The target is the Peptidase A2 domain-containing protein from an unclassified Chloroflexota bacterium, possibly one domain of a longer chain.

Target sequence: MISPYSTDYFPAAPTIEVNLGLPYETFRNGLLLAFVDTGADATIVPTRYLVELDAPIDNHKYARSQWGERRMVDIYVLDIGIGDSRILSVETIGDASGEEIVLGRDVLNKLILTLNGPNQFLELRA

Starting nanobody, numbered sequentially along the chain shown: QVQLVESGGGLVQAEGSLRLSCLVSGDVFSNYNIGWYRQAPGKQREFVARINSKGKIVYADSVRGRFTISKDNSKKTLYLQMGSLQPEDTAVYYCRLLGRGDYWGQGTQVTVSS

Predicted starting complex, target first:
């Protein structure tokens, strides 16, 4: 599977289309654009998608901001569809202020991805 | 810790009705989904119906109009009223609660004879 970088950003960002769903449910919503971020520990999902899915809060955890501040974050357990793969029971962080899904290492470490920056695409191998 | 116990399964003829119950015990978080899932022999477990803590209900397309999910908070019980049953509804039916954990009951067998 080949996914072009998003040119809505400068420099262009590695992105891939995903499905989000509750565990054990058929994906019912359309594909959503997600950013690939190997620097993120965890996957982050805007709350508007979580409301649309009727996803319950699974847990509250402390997380550190980039400023060192500890804050409570809400955890939502989702399955994530990427290509032909279904990544099960991902503990995602809900984000009330963000607009984009960010795939962190909790998802990325389960995939074989090649980032081709000079040609501005990524490749996902099944 | 949450525990779920299903009851009400059995053998019923096609076009018949059956009511499943799921008794919920333990400390349930205020934000949750609770619902019914089923697994027929040789198939993957599939969604049937769920209701969230705010009362929003979702049905699988295959059961919409035939099944009704409800809950009685005072009895801590989830129900599935199944009508117009067909042989393809034959499965083990599971109660599931999602919210501060992912909890499943042991399941109850529903068999619909033609």
């Amino acid at each position: 599977m080949i996914s072009p970088y998003s040119t809505d950003y400068f420099p262009a960002a590695p992105t891939i289309e995903v499905n989000l769903g509750l565990p054990y449910e058929t994906f019912r919503n359309g594909l959503l654009l997600a950013f690939v971020d190997t620097g993120a520990d965890a996957t982050i999902v805007p709350t508007r998608y979580l409301v649309e899915l009727d996803a319950p809060i699974d847990n509250h955890k402390y997380a550190r901001s980039q400023w060192g501040e500890r804050r409570m974050v809400d955890i939502y357990v989702l399955d994530i569809g990427i290509g032909d793969s279904r990544i099960l029971s991902v503990e995602t962080i809900g984000d009330a202020s963000g607009e984009e899904i960010v795939l962190g290492r909790d998802v990325l470490n389960k995939l074989i991805l090649t980032l081709n920056g000079p040609n501005q695409f990524l490749e996902l191998r099944a | 810790q949450v525990q779920l116990v299903e009851s009400g399964g059995g053998l019923v003829q096609a076009e018949g009705s059956l009511r499943l119950s799921c008794l919920v015990s333990g400390d349930v978080f205020s934000n949750y989904n609770i619902g019914w899932y089923r697994q027929a022999p040789g198939k993957q477990r599939e969604f049937v119906a769920r209701i969230n803590s705010k009362g929003k209900i979702v049905y699988a397309d295959s059961v919409r109009g035939r099944f009704t999910i409800s809950k009685d908070n005072s009895k801590k019980t989830l129900y599935l009223q199944m009508g117009s049953l067909q042989p393809e509804d034959t499965a083990v039916y599971y109660c599931r609660l999602l919210g501060r954990g992912d909890y499943w009951g042991q399941g109850t067998q529903v068999t619909v004879s033609s």

Every structure, contact and binding outcome here is computed, a reasonable guess from a prediction model and not a laboratory measurement.

Q: The first candidate carries N31Y/G99Y. In the starting design, N31 of CDR1 packs against the target's P56 and I57 and hydrogen-bonds to the backbone of I57. G99, in CDR3, only grazes P56, I57 and D58. Does the N31Y/G99Y variant lose affinity for the target?

A: Yes, affinity is predicted to be lost. The model gives no trustworthy placement for the variant, so its new contacts cannot be read. Two bulky aromatic rings replacing a small polar side chain and a glycine may crowd this spot, but the pair does not show which mutation matters more. The starting design remains the current lead.

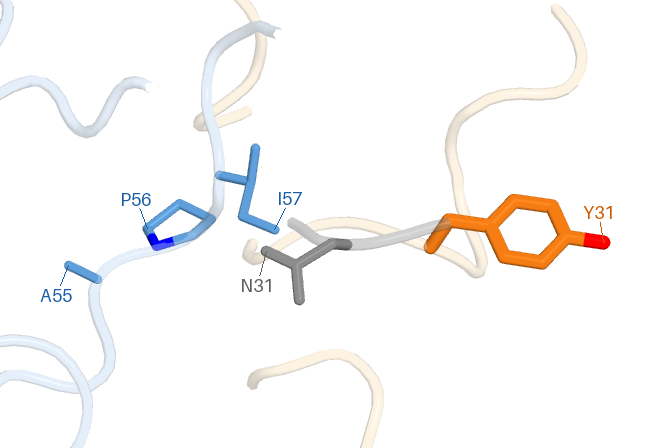
N31Y laid onto the earlier design's pose, with the old side chain gray, the new one orange and target residues A55, P56 and I57 blue. The close-ups each come from a single predicted structure, whose polar contacts are dashed; only those that persist from model to model count as bonds in the text.

Q: The next candidate has one mutation, R50M. R50, in CDR2, packs against the target's L22 and forms salt bridges with E25 and D54, although it also sits near the like-charged R28. If the R50M variant were made, would it lose grip on the target?

A: Yes, its grip would be expected to loosen. The variant's pose is too uncertain to yield contacts for M50. The likely reason is charge: methionine is neutral and cannot form a salt bridge with either acid. Since nothing else changes, the predicted loss belongs to this mutation alone. The lead is unchanged.

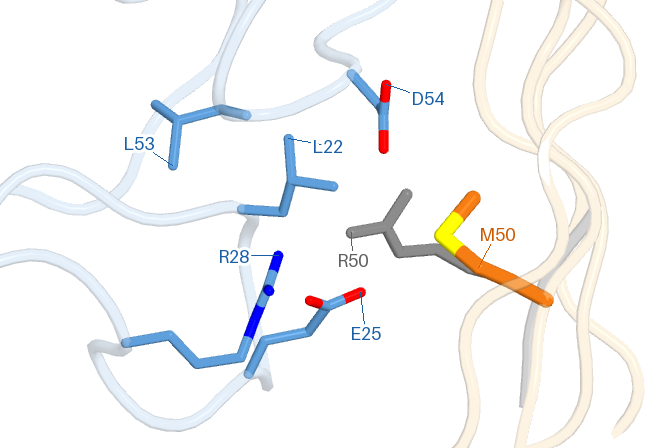
R50M laid onto the earlier design's pose, with target residues L22, E25, R28, L53 and D54.

Q: Now take Y32W/R50Y. Y32 of CDR1 makes only slight contact with the target's P56, while R50 has the same packing and salt bridges as before. Does the Y32W/R50Y variant enhance binding of the binder to the target?

A: No, it is predicted to reduce binding. Again there is no reliable pose from which to describe W32 or Y50. Tyrosine, like methionine, lacks the positive charge that answers E25 and D54, which probably contributes, though the effect of Y32W cannot be separated out. The lead stays as it was.

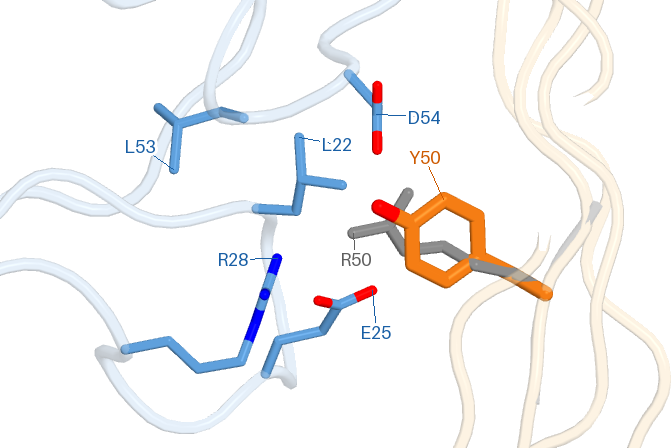
R50Y laid onto the earlier design's pose, with target residues L22, E25, R28, L53 and D54.

Q: Two CDR3 arginines change in R96Y/R100V. R96 hydrogen-bonds to the backbone of the target's P23. R100 lies at the edge of the contact, just reaching I57, D58 and H60. Could you possibly give me your verdict on R96Y/R100V: a help, a hindrance, or neither for binding the target?

A: A hindrance, by the model's estimate. The new side chains cannot be placed with confidence. Valine has no side-chain group for hydrogen bonding, and tyrosine may not replace the polar contact of R96, but the two effects are tangled together. The lead keeps both arginines.

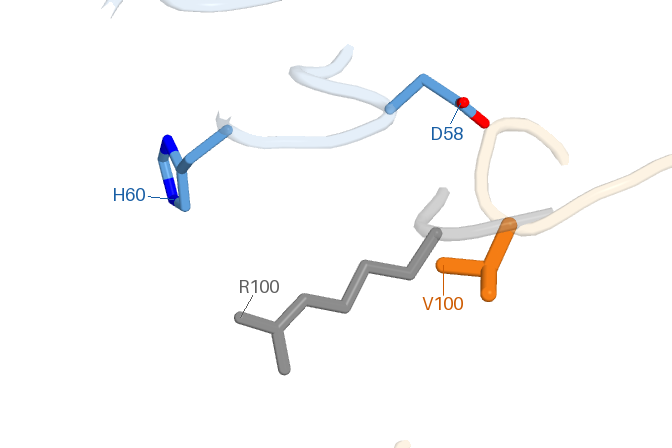
R100V laid onto the earlier design's pose, with target residues D58 and H60.

Q: The candidate N33F/G99N alters CDR1 and CDR3. N33 hydrogen-bonds to the backbone of the target's D54 and packs against P56; G99 has only faint contact with P56, I57 and D58. Would you keep the N33F/G99N variant or drop it?

A: Drop it; binding is predicted to suffer. The model does not settle on a dependable pose, so the contacts of F33 and N99 are unknown. Asparagine adds a side chain where glycine has none, which may be hard to accommodate, but the pair leaves open whether F33 shares the blame. The lead does not change.

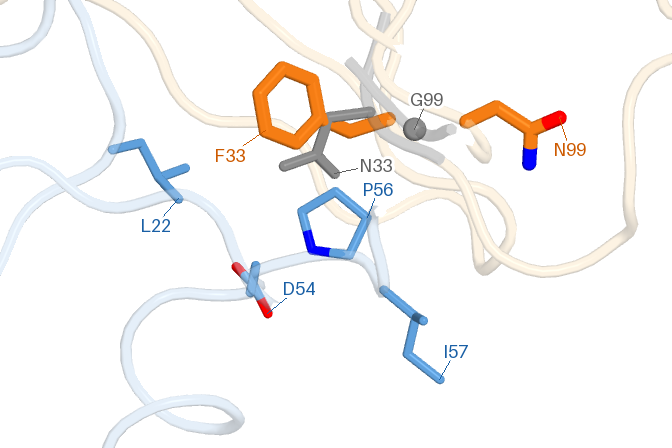
N33F/G99N, with target residues L22, D54, P56 and I57.

Q: N33K/R96Y puts a different residue at position 33. As before, N33 bonds to the backbone of D54 and packs against P56, and R96 bonds to the backbone of P23. What does N33K/R96Y do to the binder's affinity for the target?

A: Lowers it, according to the prediction. No new contacts can be stated, because the variant's placement is unsure. Lysine is longer than asparagine and charged, so it may fit poorly beside P56, while R96Y again puts the contact with P23 at risk. Neither mutation can be blamed on its own. The lead stands.

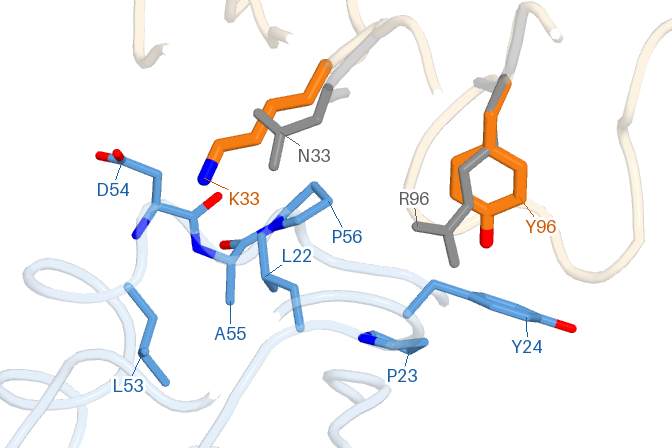
N33K/R96Y laid onto the earlier design's pose, with target residues L22, P23, Y24, L53, D54, A55 and P56.

Q: R100Y is tried alone. R100, in CDR3, has only marginal contact with the target's I57, D58 and H60. Does the R100Y variant lose affinity for the target?

A: No, it is predicted to gain affinity. Y100 packs against I57, D58, N59 and H60, hydrogen-bonds to H60, and pairs backbone to backbone with I57. Tyrosine probably suits this patch because it offers both an aromatic surface and a polar hydroxyl. As a single mutation, it earns the predicted gain itself. The current lead now carries Y100.

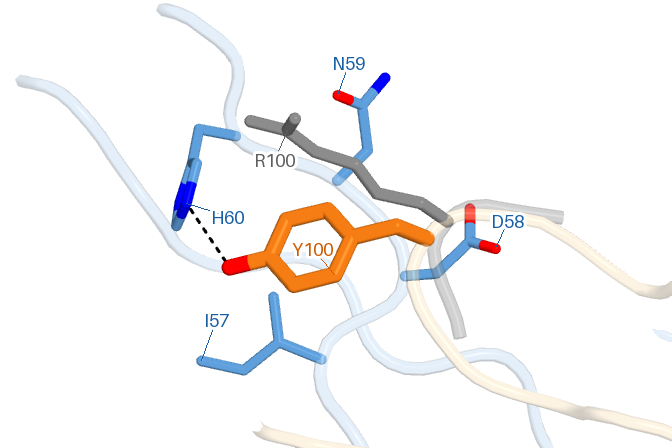
R100Y, with target residues I57, D58, N59 and H60.

Q: On that lead comes N52R/R96H. N52, in CDR2, comes only lightly near the target's D54. R96 bonds to the backbone of P23 and now also packs against Y24. If the N52R/R96H variant were made, would it lose grip on the target?

A: Yes, its grip would be expected to loosen greatly. The pose is not dependable enough to show what R52 and H96 touch. Histidine is shorter than arginine and may not reach the same partners. An added positive charge near D54 might have seemed favorable, yet it does not rescue the pair. The lead with Y100 is retained.

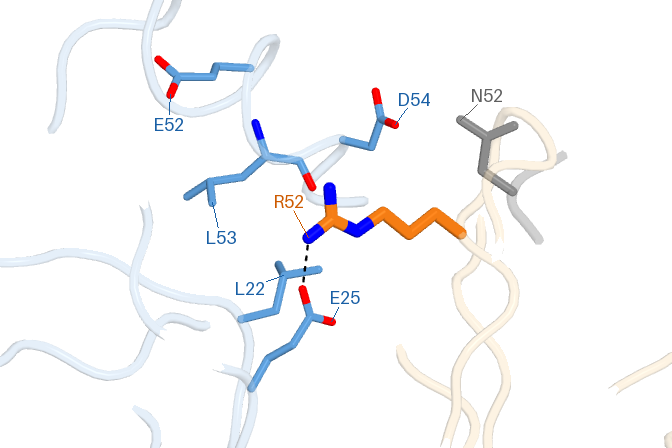
N52R, with target residues L22, E25, E52, L53 and D54.

Q: K56R/L98M makes two conservative changes. K56, in CDR2, packs against the target's D54 and forms a salt bridge with it; L98, in CDR3, packs against P56. Does the K56R/L98M variant enhance binding of the binder to the target?

A: Yes, it is predicted to enhance binding. R56 keeps the packing and salt bridge with D54, and M98 keeps its place against P56. Elsewhere, Y100 stops packing against D58 and N59, and R50 again sits close to the like-charged R28. The charge at 56 and the hydrophobic character at 98 are preserved, but the contacts do not explain the gain or divide the credit. Both mutations join the lead.

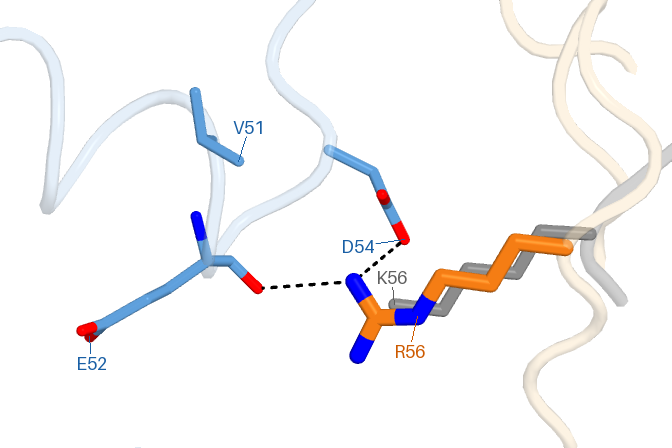
K56R, with target residues V51, E52 and D54.

Q: R56Y/R96Y replaces two arginines. R56 packs against D54 and forms a salt bridge with it, while R96 bonds to the backbone of P23 and packs against Y24. Could you possibly give me your verdict on R56Y/R96Y: a help, a hindrance, or neither for binding the target?

A: A hindrance, and a large one in the prediction. Neither tyrosine can be located reliably. At 56, a neutral side chain cannot form the salt bridge with D54, a plausible part of the loss; the change at 96 may add to it. The lead keeps both arginines.

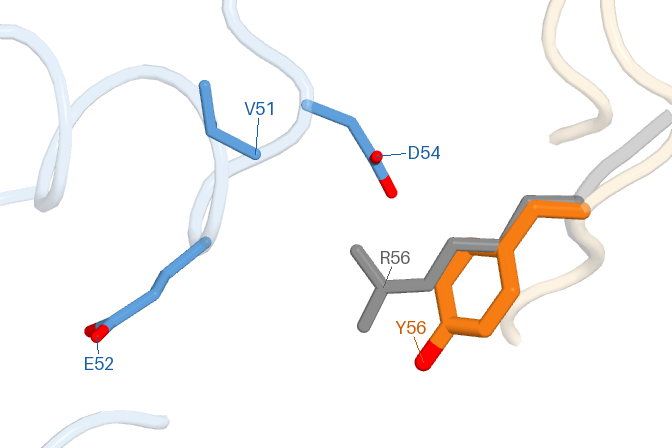
R56Y laid onto the earlier design's pose, with target residues V51, E52 and D54.

Q: N31D/N33F changes two CDR1 positions. In the lead, N31 packs against P56 and hydrogen-bonds to the backbone of I57, and N33 hydrogen-bonds to the backbone of D54. Would you keep the N31D/N33F variant or drop it?

A: Keep it; binding is predicted to improve. D31 retains both contacts of N31. F33 gives up the bond to D54 but packs against L22 and P56, while R50 gains packing on D54 and M98 gains packing on P23 and V77. A hydrophobic ring beside leucine and proline is a likely benefit, though the pair does not isolate it. The lead now carries D31 and F33.

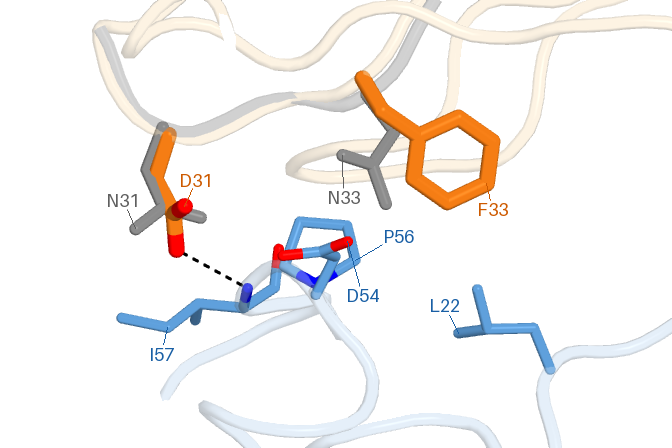
N31D/N33F, with target residues L22, D54, P56 and I57.

Q: F29P/K54L alters one residue in CDR1 and one in CDR2. In the current lead, neither F29 nor K54 has a lasting contact with the target. What does F29P/K54L do to the binder's affinity for the target?

A: Nothing meaningful; predicted affinity holds about steady. P29 and L54 also lack lasting target contacts, which fits the flat result. The lead is left as it was.

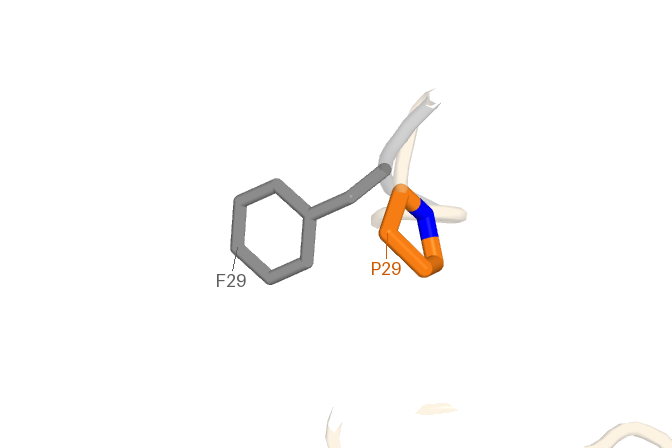
F29P, with no target residue close enough to be drawn.

Q: Y32F/R96F is next. Y32 only skims the target's P56, and R96 hydrogen-bonds to the backbone of P23. Does the Y32F/R96F variant lose affinity for the target?

A: Yes, a large loss of affinity is predicted. The model cannot place the variant firmly, so its contacts stay unknown. Phenylalanine has no polar side-chain group and cannot replace the hydrogen bond of R96, a likely contributor, although Y32F changes at the same time. The lead is unaltered.

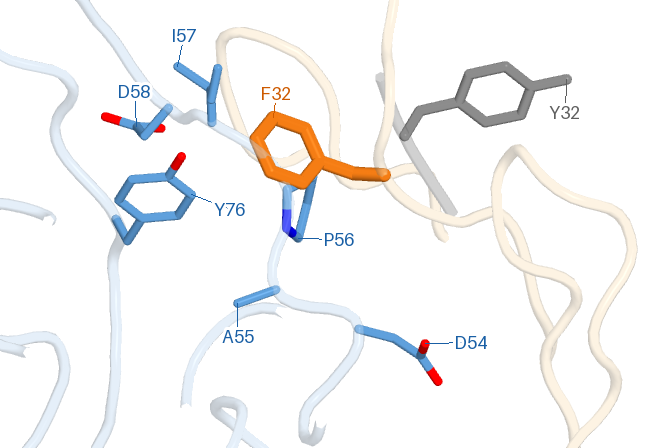
Y32F laid onto the earlier design's pose, with target residues D54, A55, P56, I57, D58 and Y76.

Q: V28I/K54L also falls on residues without lasting target contacts, V28 in CDR1 and K54 in CDR2. If the V28I/K54L variant were made, would it lose grip on the target?

A: Yes, its grip would be expected to loosen. I28 and L54 do not touch the target steadily either. Elsewhere R50 loses its packing on D54, while G101 gains a backbone-to-backbone hydrogen bond with D58. These mixed shifts do not clearly explain the result. K54L was also present in the neutral F29P/K54L pair, so V28I draws suspicion, but not proof. The lead holds.

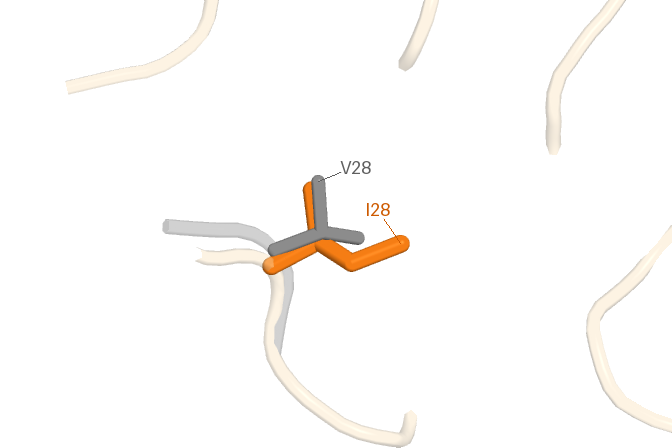
V28I, with no target residue close enough to be drawn.

Q: N52R returns in N52R/G99T. N52 lies at the fringe of D54, and G99 has slight contact with P56 and I57. Does the N52R/G99T variant enhance binding of the binder to the target?

A: No, it is predicted to reduce binding greatly. No contacts for R52 or T99 can be given with confidence. Both new side chains are larger than the old ones, so crowding is possible, but which one does the harm is unclear. The lead continues unchanged.

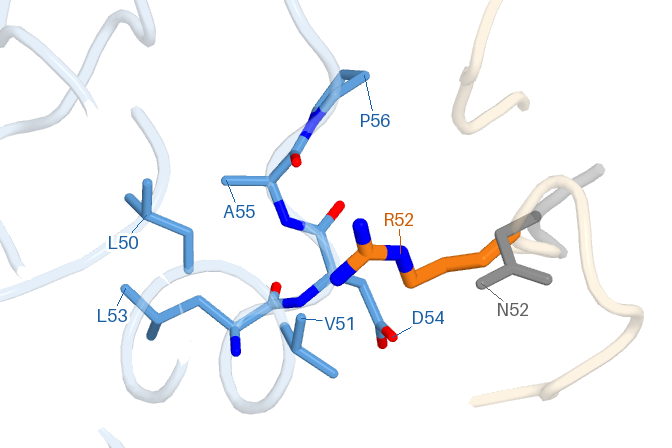
N52R laid onto the earlier design's pose, with target residues L50, V51, L53, D54, A55 and P56.

Q: R56F/G99S again touches CDR2 and CDR3. R56 packs against D54 and holds a salt bridge with it; G99 lightly meets P56 and I57. Could you possibly give me your verdict on R56F/G99S: a help, a hindrance, or neither for binding the target?

A: A hindrance, with a large predicted loss. The new residues have no dependable placement. Phenylalanine carries no charge to pair with D54, the likelier cause, though even a small serine in place of G99 could contribute. The lead keeps R56 and G99.

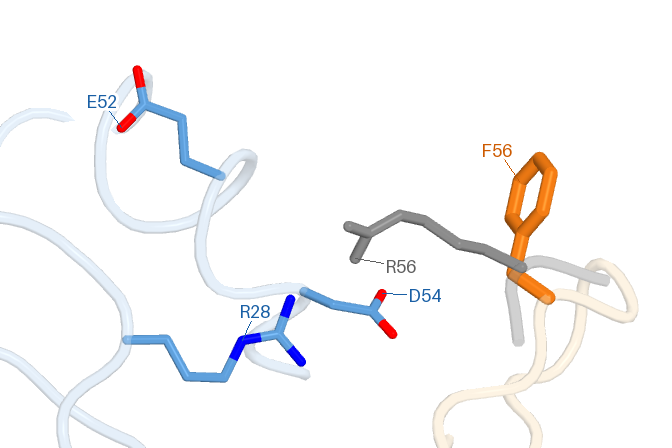
R56F, with target residues R28, E52 and D54.

Q: D31A/R56E strips one polar side chain and reverses a charge. D31 packs against P56 and hydrogen-bonds to the backbone of I57; R56 packs against D54 and forms its salt bridge. Would you keep the D31A/R56E variant or drop it?

A: Drop it; binding is predicted to suffer badly. A31 has no steady target contact, and E56 sits near the like-charged D54. R50 loses packing on D54 and M98 on V77. New contacts appear from N52 to D54, from R96 to Y24, and between the backbones of Y100 and D58, but they do not compensate. Repulsion at 56 and the missing polar group at 31 are both plausible causes. The lead remains.

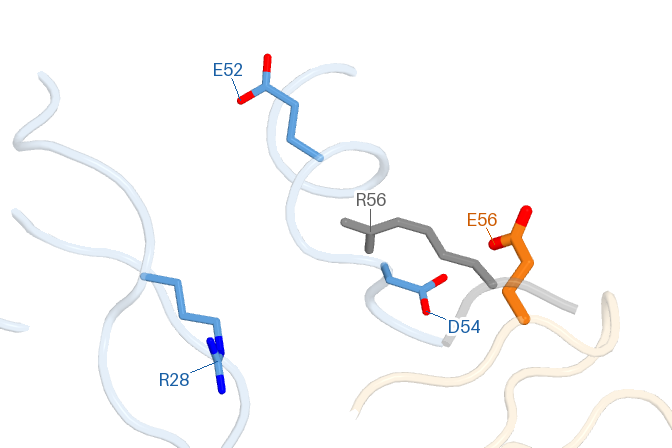
R56E, with target residues R28, E52 and D54.

Q: D31Y/F33N returns position 33 to asparagine and puts tyrosine at 31. D31 packs against P56 and bonds to the backbone of I57, while F33 packs against L22 and P56. What does D31Y/F33N do to the binder's affinity for the target?

A: Lowers it, by a large predicted margin. Y31 has no steady target contact. N33 bonds to the backbone of D54 and packs against P56, but the packing on L22 is gone. R50 also loses packing on D54, and M98 loses P23 and P56. Tyrosine is probably too bulky to stand in for aspartate, though the loss of F33's hydrophobic surface may matter too. The lead is not replaced.

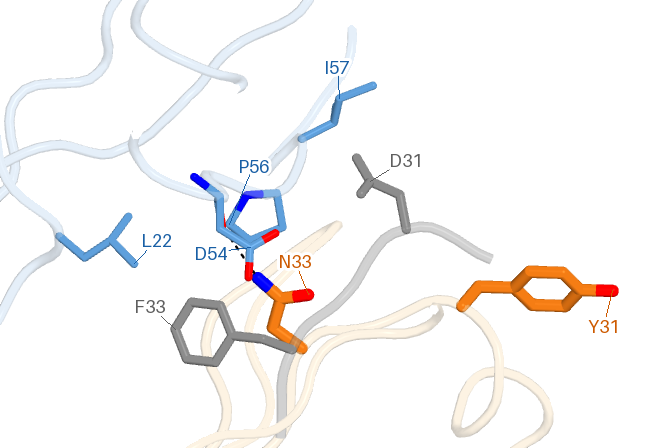
D31Y/F33N, with target residues L22, D54, P56 and I57.

The overall best is therefore the lead carrying N31D/N33F/K56R/L98M/R100Y, predicted to bind far better than the starting design: QVQLVESGGGLVQAEGSLRLSCLVSGDVFSDYFIGWYRQAPGKQREFVARINSKGRIVYADSVRGRFTISKDNSKKTLYLQMGSLQPEDTAVYYCRLMGYGDYWGQGTQVTVSS

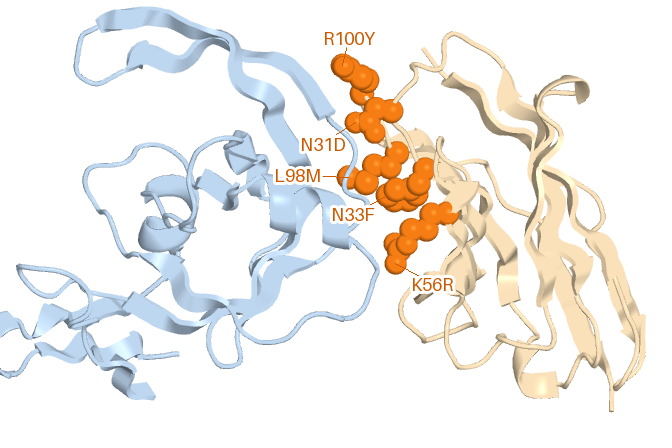
The whole final complex, with the target pale blue, the binder pale orange and the side chains that differ from the start shown as orange spheres.

Q: What does this target want from a binder?

A: The predictions favor positive charge facing the target's acids. Arginine at 50 answers E25 and D54, and its replacement by methionine alone is costly. Position 56 favors lysine or arginine toward D54; tyrosine, phenylalanine and glutamate all appear in losing pairs.

In CDR3, tyrosine at 100 is the clearest gain, meeting I57 and H60 with both ring and polar group. Arginine at 96 looks worth keeping for the backbone of P23, since tyrosine, histidine and phenylalanine all accompany losses, though never alone. A hydrophobic residue at 98, leucine or methionine, suits P56.

In CDR1, position 31 favors a small polar residue, asparagine or aspartate, over tyrosine or alanine. Phenylalanine at 33 can pack on L22 and P56, but it appears in both a losing and a winning pair, so its value may depend on its companions.

The predictions advise against adding side chains at G99 or placing arginine at 52, again with the doubt that comes from paired mutations. Residues away from the contact are not automatically free to change: F29P/K54L is neutral, while V28I/K54L is not.